The target was a DUF6848 domain-containing protein from Desulfovibrionaceae.

Target sequence: MADDTPTKATEYVELKHEFFDRFKDADVTFKFHFKRPSTPQVARVQKSVLKNAGQAFRNLIMETVKPEDKDALKTALDEYSGLASTFGGALMASCGFGDLGN

Starting minibinder sequence: MSELEKEIERLVKEARRLIEEIAKEYPGAALALENMLYQIEKLAKSPEEEKRMLEFEINFLRKLVEEVEEERRRRGEGQ

Folding the sequences together gives this model.
Amino acid sequence: MADDTPTKATEYVELKHEFFDRFKDADVTFKFHFKRPSTPQVARVQKSVLKNAGQAFRNLIMETVKPEDKDALKTALDEYSGLASTFGGALMASCGFGDLGN
Amino acid sequence: MSELEKEIERLVKEARRLIEEIAKEYPGAALALENMLYQIEKLAKSPEEEKRMLEFEINFLRKLVEEVEEERRRRGEGQ
């Protein structure tokens, strides 16, 4: 039965990052949920990453984050700008599952 | 090591070479792209998956290197 209803794929995937913040002397943990970037979204990252990688990744993750997480992500990025490349890099790496092989 | 593992090693070396080319003019972008390469190692659940993720990144990196070379030609040829 090739046409059987597939197991529903998760529309959003959870990405997590933990680190020790030496300025706070505390562990910090972030978890956010992201949907798969579209082909045009990936293309926009490709066009902009050379000149401003932080902004390119920030735009990607703000466009793909689950709406319920959006305010928390914005606040986290305002405090820790490096999270843009952390979550953006993980999200882009996740695109390699066969559908973007071009 | 297996053929698949040897191929993964070759793909990682190619990705690093492409990132080094970008770093010559765009060190900030190269750092971000190196993080993307690191995330592949963390996220891959199998060698087959790792290979596919690396192939995606290498294709992405090759297009960026082409853009760097094209920009360099425009600067060197336009004036």
């Amino acid at each position: 039965m090739a046409d059987d209803t597939p197991t529903k794929a998760t529309e959003y995937v959870e990405l997590k990052h933990e680190f020790f913040d030496r300025f706070k002397d505390a562990d910090v943990t972030f978890k956010f949920h992201f949907k798969r970037p579209s082909t045009p979204q990936v293309a926009r990252v490709q066009k902009s990453v050379l000149k401003n990688a932080g902004q390119a990744f920030r735009n990607l993750i703000m466009e793909t984050v689950k709406p319920e997480d959006k305010d928390a992500l914005k606040t986290a990025l305002d405090e820790y700008s490096g999270l843009a490349s952390t979550f953006g890099g993980a999200l882009m790496a996740s695109c390699g599952f066969g559908d973007l092989g071009n | 090591m297996s053929e698949l593992e040897k191929e993964i090693e070759r793909l990682v070396k190619e990705a690093r070479r492409l990132i080094e080319e970008i770093a010559k003019e765009y060190p900030g972008a190269a750092l971000a792209l190196e993080n993307m390469l690191y995330q592949i190692e963390k996220l891959a659940k199998s060698p087959e998956e790792e290979k596919r993720m690396l192939e995606f990144e290498i294709n992405f990196l090759r297009k960026l290197v082409e853009e760097v070379e094209e920009e360099r030609r425009r600067r060197g040829e336009g004036q």

Nothing was measured experimentally; all structures and effects on binding were predicted by computation.

The V68I substitution, in binder helix 3, was predicted to strongly destabilize the complex relative to the starting design. V68 had rested against target L50, whereas the isoleucine variant could not be placed reliably on the target. Both side chains are hydrophobic and β-branched, so the result suggested little room for an extra carbon at this position. The starting design remained the running best.

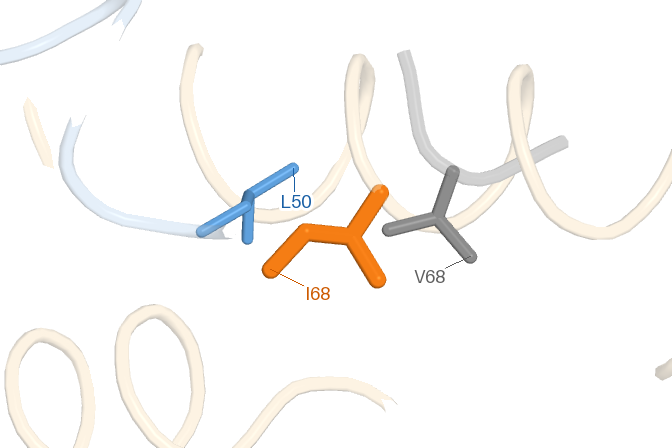
V68I near target L50, overlaid on the earlier design's pose, with the old side chain in gray, the new one in orange and the target in blue. These views use one predicted model apiece and draw its polar contacts as dashes; a bond that most other predictions lack is treated as absent in the text.

N59D, also in helix 3, left predicted affinity essentially unchanged. Neither asparagine nor aspartate made a persistent contact with the target, which probably explained why the added negative charge was tolerated. Elsewhere, binder M53 lost its packing against target F97 at no evident cost. The substitution was not retained.

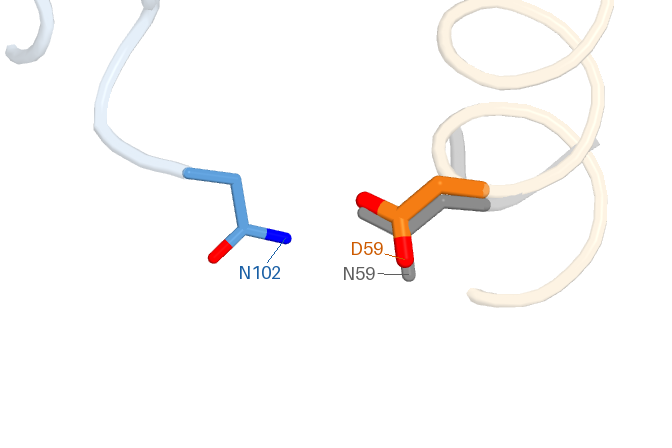
The binder substitution N59D, shown with target N102.

A variant combining N35R, I40R and L43M in helix 2 with F60M in helix 3 ranked lower than the running best and was set aside. Binder F60 had packed against target V45, Q46, V49 and M92 and made a backbone hydrogen bond to Q46; methionine kept only the M92 contact. R35 lost the hydrogen bond from N35 to the backbone of target S85, and R40 merely grazed target G89 and A93, where I40 had packed against A93. M43 reached target T86 as well as A90, but binder F56 lost target C95. Poorer coverage of the hydrophobic surface by a flexible methionine was a plausible cause, although no substitution was tested alone.

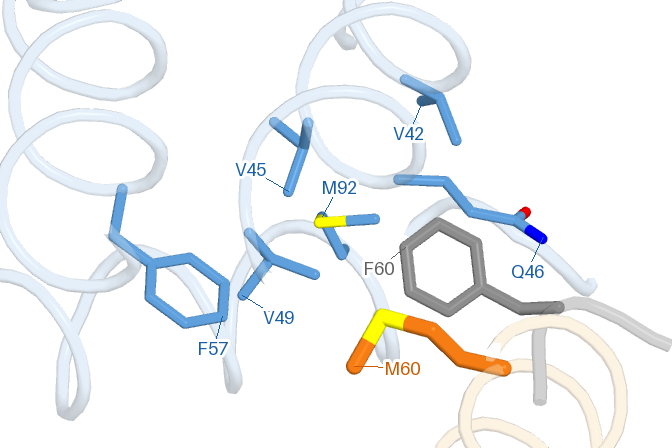
F60M among target V42, V45, Q46, V49, F57 and M92.

With F56H in helix 3, predicted affinity decreased sharply. The phenyl ring had lain against target M92, C95 and G96, and the variant had no dependable binding geometry. Histidine is smaller and more polar, and was probably a poor substitute on a surface formed by sulfur-containing side chains and a glycine. F56 was kept.

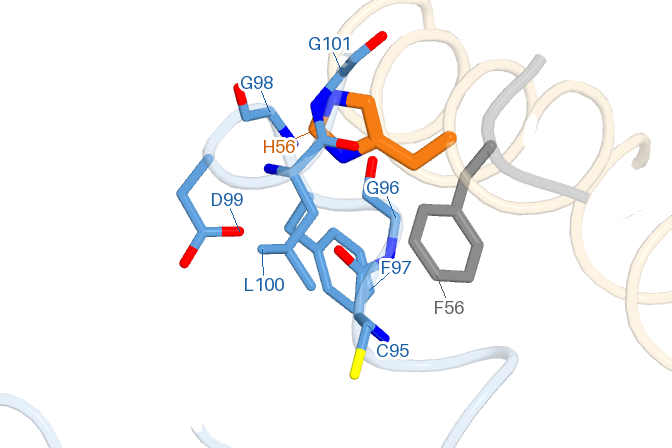
F56H superimposed on the earlier design's pose, beside target residues C95 to G101.

Together, the helix 3 substitutions M53Y, K63H, L64Y and E67S were predicted to be severely damaging and were discarded. In the running best, M53 contacted target A93 and F97, K63 contacted target Q46, L64 lay against target Q46, V49 and L50, and E67 also met L50. No convincing complex was obtained for the variant. The bulky tyrosines may have crowded the interface while the shorter residues gave up packing, but these effects could not be separated.

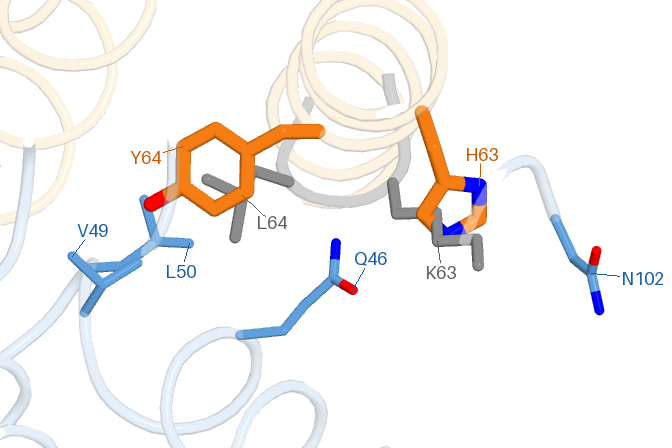
L64Y and K63H on the earlier design's pose, with target Q46, V49, L50 and N102.

The helix 2 variant A29G ranked far lower than the running best. The alanine methyl group had touched target L50, and without it the binder's position on the target became uncertain. Glycine both removes a small hydrophobic contact and favors a helix less than alanine does, and either effect could have contributed. A29 was kept.

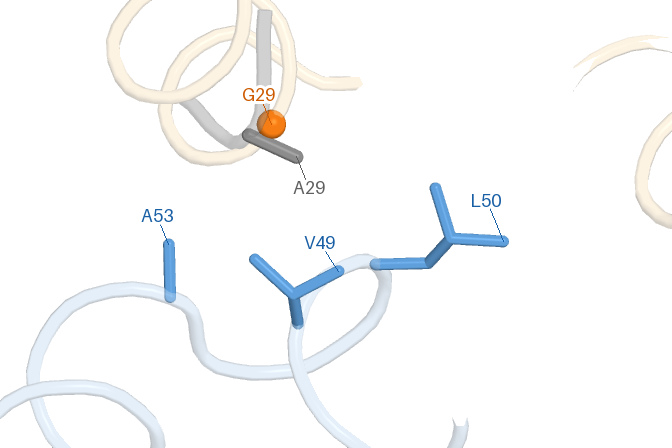
A29G overlaid on the earlier design's pose, near target V49, L50 and A53.

Combining A32F in helix 2 with R52Q, M53T and F56Y in helix 3 gave a much lower predicted affinity, and the variant was dropped. Binder A32 had packed against target F57, M53 against target A93 and F97, and F56 against target M92, C95 and G96; R52 had only brushed target G96. The variant adopted no well-defined binding mode. A large ring in place of a methyl group, or a hydroxyl added to a packed ring, might have disturbed the fit, but neither was isolated.

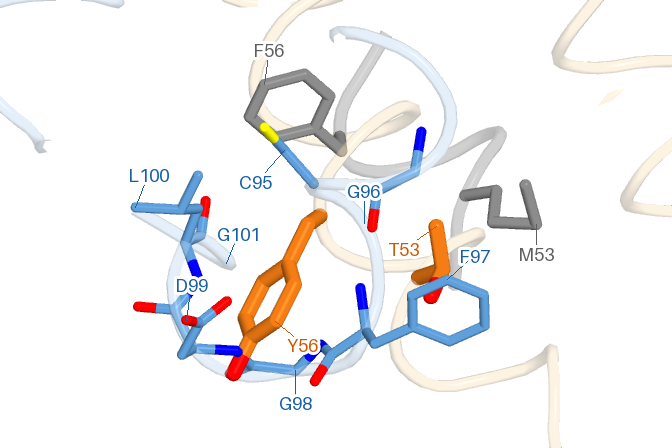
F56Y and M53T on the earlier design's pose, alongside target residues S94 to G101.

I22N in helix 1, Q39L in helix 2, and F56A and N59I in helix 3 were jointly predicted to destabilize the complex greatly and were not adopted. I22 had lain at the edge of target L50, Q39 had packed against target G89 and A90, and N59 had lacked a consistent partner. New contacts could not be assigned with confidence. Removing the F56 ring from target M92, C95 and G96 was a likely contributor, given the F56H result, although a polar residue at position 22 might also have weakened the binder's fold.

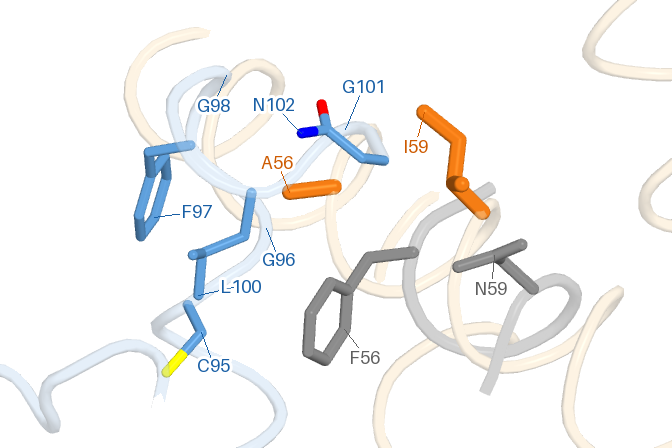
F56A and N59I on the earlier design's pose, with target C95, G96, F97, G98, L100, G101 and N102.

With G28E in helix 2, predicted affinity increased. Glycine and glutamate each made only marginal contact with target A53, so the contacts did not explain the gain. One possibility was that replacing glycine steadied the helix that presents binder A29 and A32 to the target. This variant became the running best.

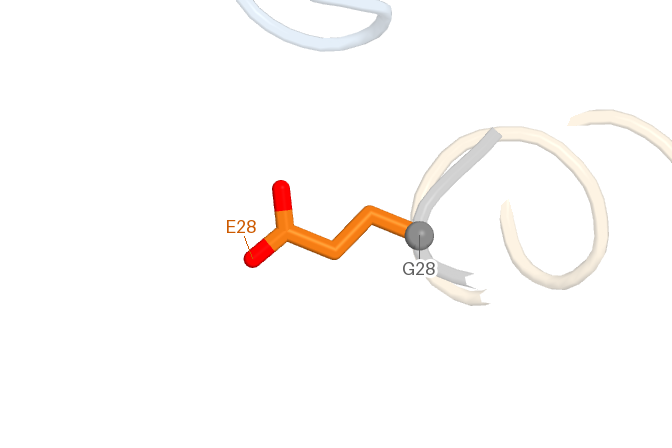
The binder substitution G28E, with no target residue near enough to be drawn.

I58V, in helix 3 of the G28E design, lowered predicted affinity. Neither side chain engaged the target consistently, leaving no direct explanation at the interface. The smaller valine may have loosened packing within the binder itself. I58 was kept.

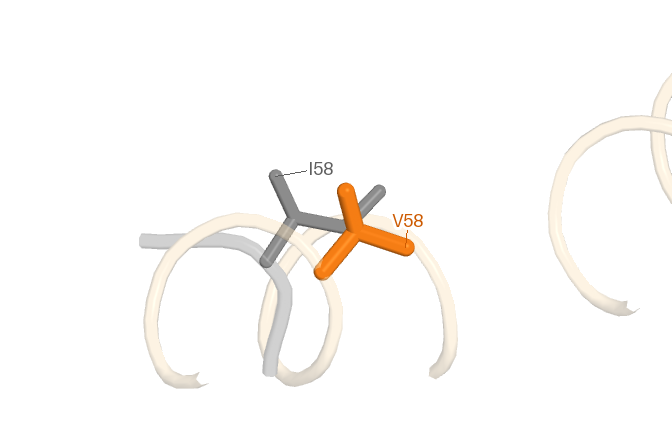
I58V in the binder, with no target residue within drawing range.

A variant carrying the loop substitutions Y26H and G78P, with I40A in helix 2 and E57V in helix 3, ranked higher than the running best. H26 preserved the packing of Y26 against target L50 and added a hydrogen bond to that residue's backbone. A40 only skimmed target A93, against which I40 had packed, while V57 came into light contact with A93 where E57 had made no lasting contact. Position 78 had no regular target partner before or after. The new hydrogen bond offered a reasonable explanation, but the gain could be credited only to the set. All four substitutions joined G28E in the running best.

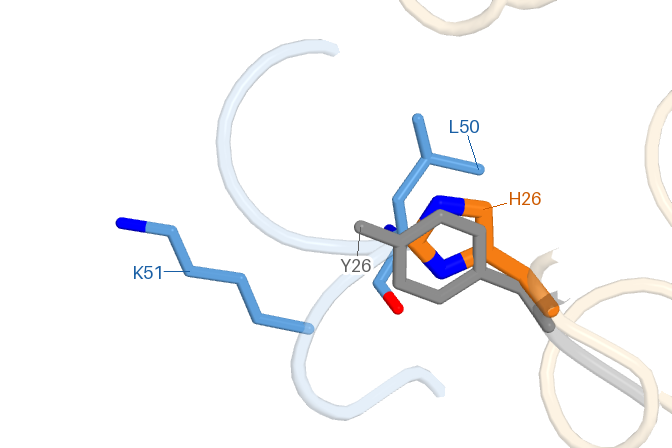
Y26H beside target L50 and K51.

E25D, in helix 1, was predicted to be tolerated, with no appreciable gain or loss. Neither residue held a contact with the target, and shortening the side chain while preserving its charge apparently mattered little. The running best was unchanged.

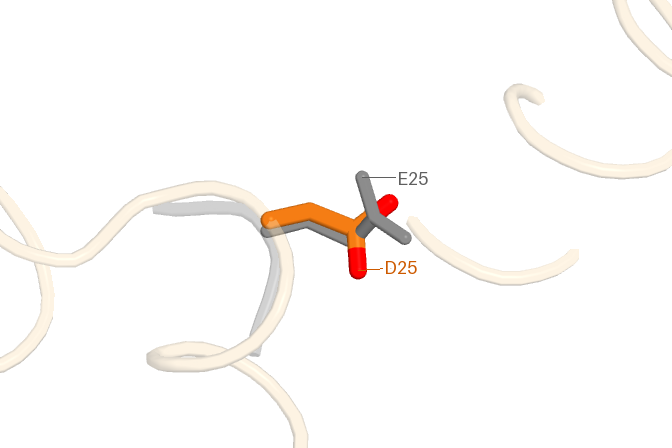
E25D in the binder, with no target residue close enough to show.

After E49Q in helix 3, predicted affinity stayed about the same. Although E49 had packed against target F97 in the starting design, it had no stable target contact in the running best, and glutamine made none either. The negative charge therefore seemed dispensable. The substitution was not carried forward.

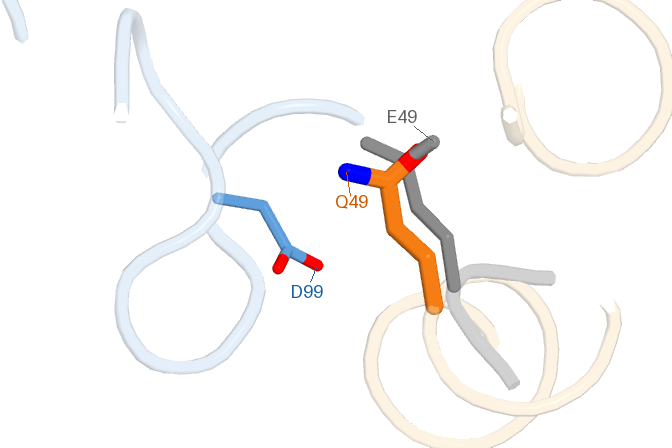
The binder substitution E49Q, shown with target D99.

The combination of S2T in the N-terminal loop with R52K, E67Q and R74A in helix 3 ranked about level with the running best and was not adopted. Q67 maintained the packing of E67 against target L50 and formed a hydrogen bond to the backbone of target Q46, in keeping with the amide's ability to act as a donor. K52 gained a glancing contact with target G96, and positions 2 and 74 remained unengaged. An added hydrogen bond thus brought no net predicted benefit in this combination.

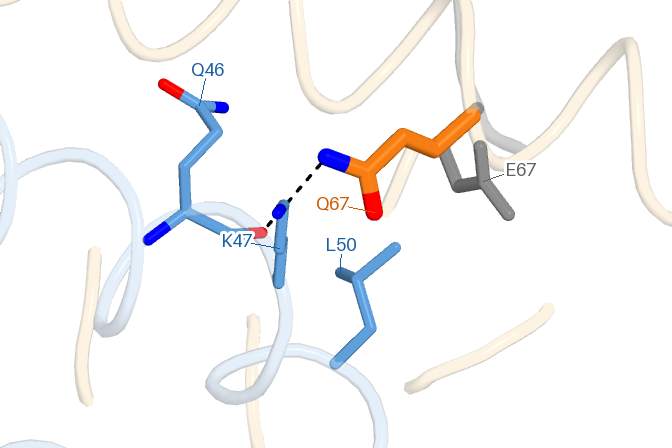
E67Q next to target Q46, K47 and L50.

M36I in helix 2, together with F56N, L64P and E67D in helix 3, was predicted to destabilize the complex and was rejected. I36 kept target G89 but exchanged M92 for F57. N56 gave up the ring's contacts with target M92 and C95, instead packing against A93 and hydrogen bonding to its backbone. P64 still met target Q46, V49 and L50, whereas the shorter D67 only grazed target K47 and L50. Binder L33 gained target V49, and binder A32 lost target F57. A complex could therefore still be modelled without F56 in this background. Reduced coverage of target M92 and a proline within the helix were both possible reasons for the decline.

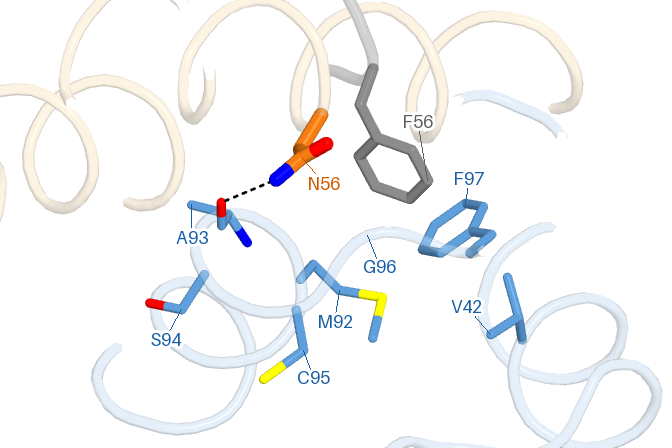
F56N with target V42 and residues M92 to F97.

For I22F in helix 1, N35L and M36L in helix 2, and F60Y in helix 3, made together, predicted affinity was far lower. The variant could not be positioned with any certainty and was discarded. In the running best, I22 lightly touched target L50, N35 hydrogen bonded to the backbone of target S85, M36 lay against target G89 and M92, and F60 covered target V45, Q46 and M92. A leucine side chain cannot reproduce the N35 hydrogen bond, and the tyrosine hydroxyl may have fitted poorly in largely nonpolar surroundings, but the individual effects remained unresolved.

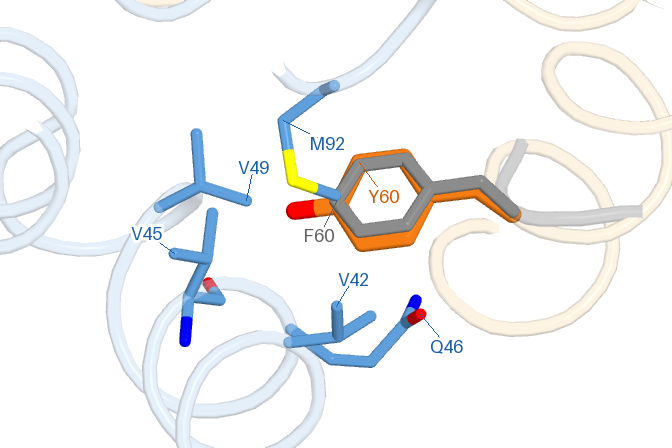
F60Y overlaid on the earlier design's pose, among target V42, V45, Q46, V49 and M92.

When the loop reversion H26Y was combined with M36H and Q39S in helix 2 and M53K in helix 3, predicted affinity decreased. Y26 still packed against target L50 but lacked the hydrogen bond to its backbone. H36 contacted target M92 and A93, and S39 only target A90, so both positions lost target G89. K53 replaced packing against target A93 with a hydrogen bond to its backbone, while binder N35 did the opposite at target S85. Uncovering G89 and losing the bonds to L50 and S85 may together have outweighed the new interactions. None of these substitutions was kept.

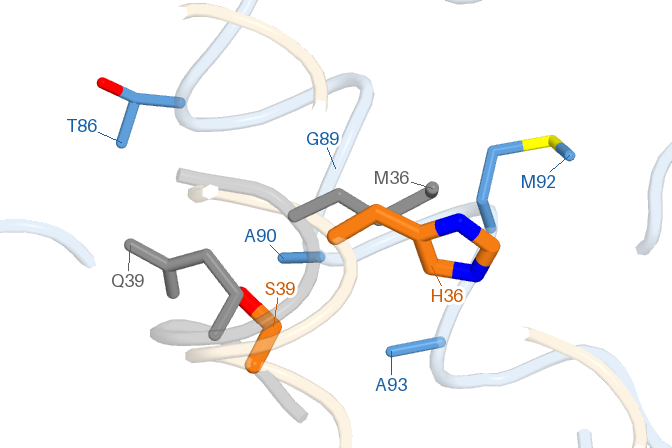
M36H and Q39S with target T86, G89, A90, M92 and A93.

The set of I22V in helix 1, A29L and L43I in helix 2, and F60E in helix 3 was predicted to be highly damaging and was not retained. A29 and, marginally, I22 had contacted target L50, L43 had rested on target A90, and F60 had packed against target V45, Q46 and M92. No reliable arrangement of the complex emerged. Burying a carboxylate in place of the phenyl ring would probably be costly, and leucine may have been too large for position 29, although neither change was examined alone.

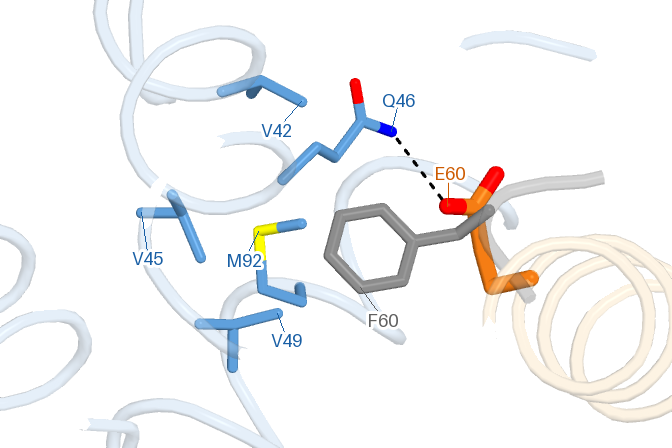
F60E with target V42, V45, Q46, V49 and M92.

The best design overall carried Y26H, G28E, I40A, E57V and G78P. It ranked far higher than the starting design, and its interface was predicted with confidence.

Final minibinder sequence: MSELEKEIERLVKEARRLIEEIAKEHPEAALALENMLYQAEKLAKSPEEEKRMLEFVINFLRKLVEEVEEERRRRGEPQ

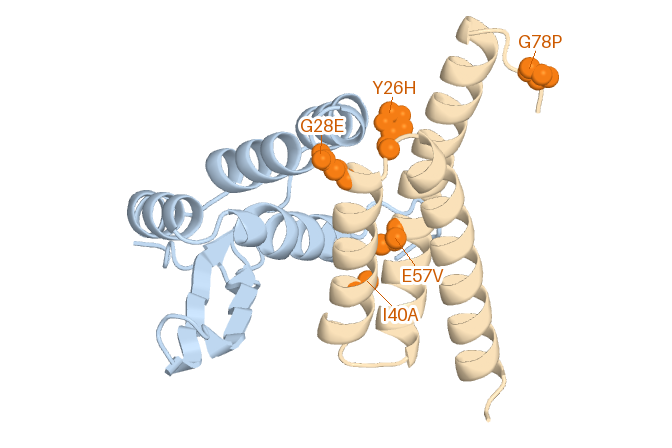
The whole final complex, with the target in pale blue, the binder in pale orange and side chains that differ from the start as orange spheres.

Overall, the predictions favored a binder that laid closely fitted, mostly nonpolar side chains from helices 2 and 3 against the target's helices. On helix 3, they favored phenylalanine at position 56, against target M92 and C95, and at position 60, against target V45, Q46 and M92. Binder M53 covered target A93, while binder K63, L64 and E67 lined the surface formed by target Q46, V49 and L50. On helix 2, the small A29 and A32 met target L50 and F57, and the longer M36, Q39 and L43 covered target G89, A90 and M92. Binder H26 and N35 supplied hydrogen bonds to the target backbone at L50 and S85. Many of these preferences were inferred from combined substitutions; the only gain traced to a single change came from glutamate in place of glycine at position 28.

The predictions disfavored histidine at binder position 56, glycine at 29, isoleucine at 68 and, less severely, valine at 58, despite the small size of some of these changes. Every variant that replaced F56 or F60 ranked lower, as did every variant that altered A29, M36 or L64. Conservative polar changes at positions 25, 49 and 59, which lacked persistent target contacts when tested, were predicted to be tolerated but offered no advantage.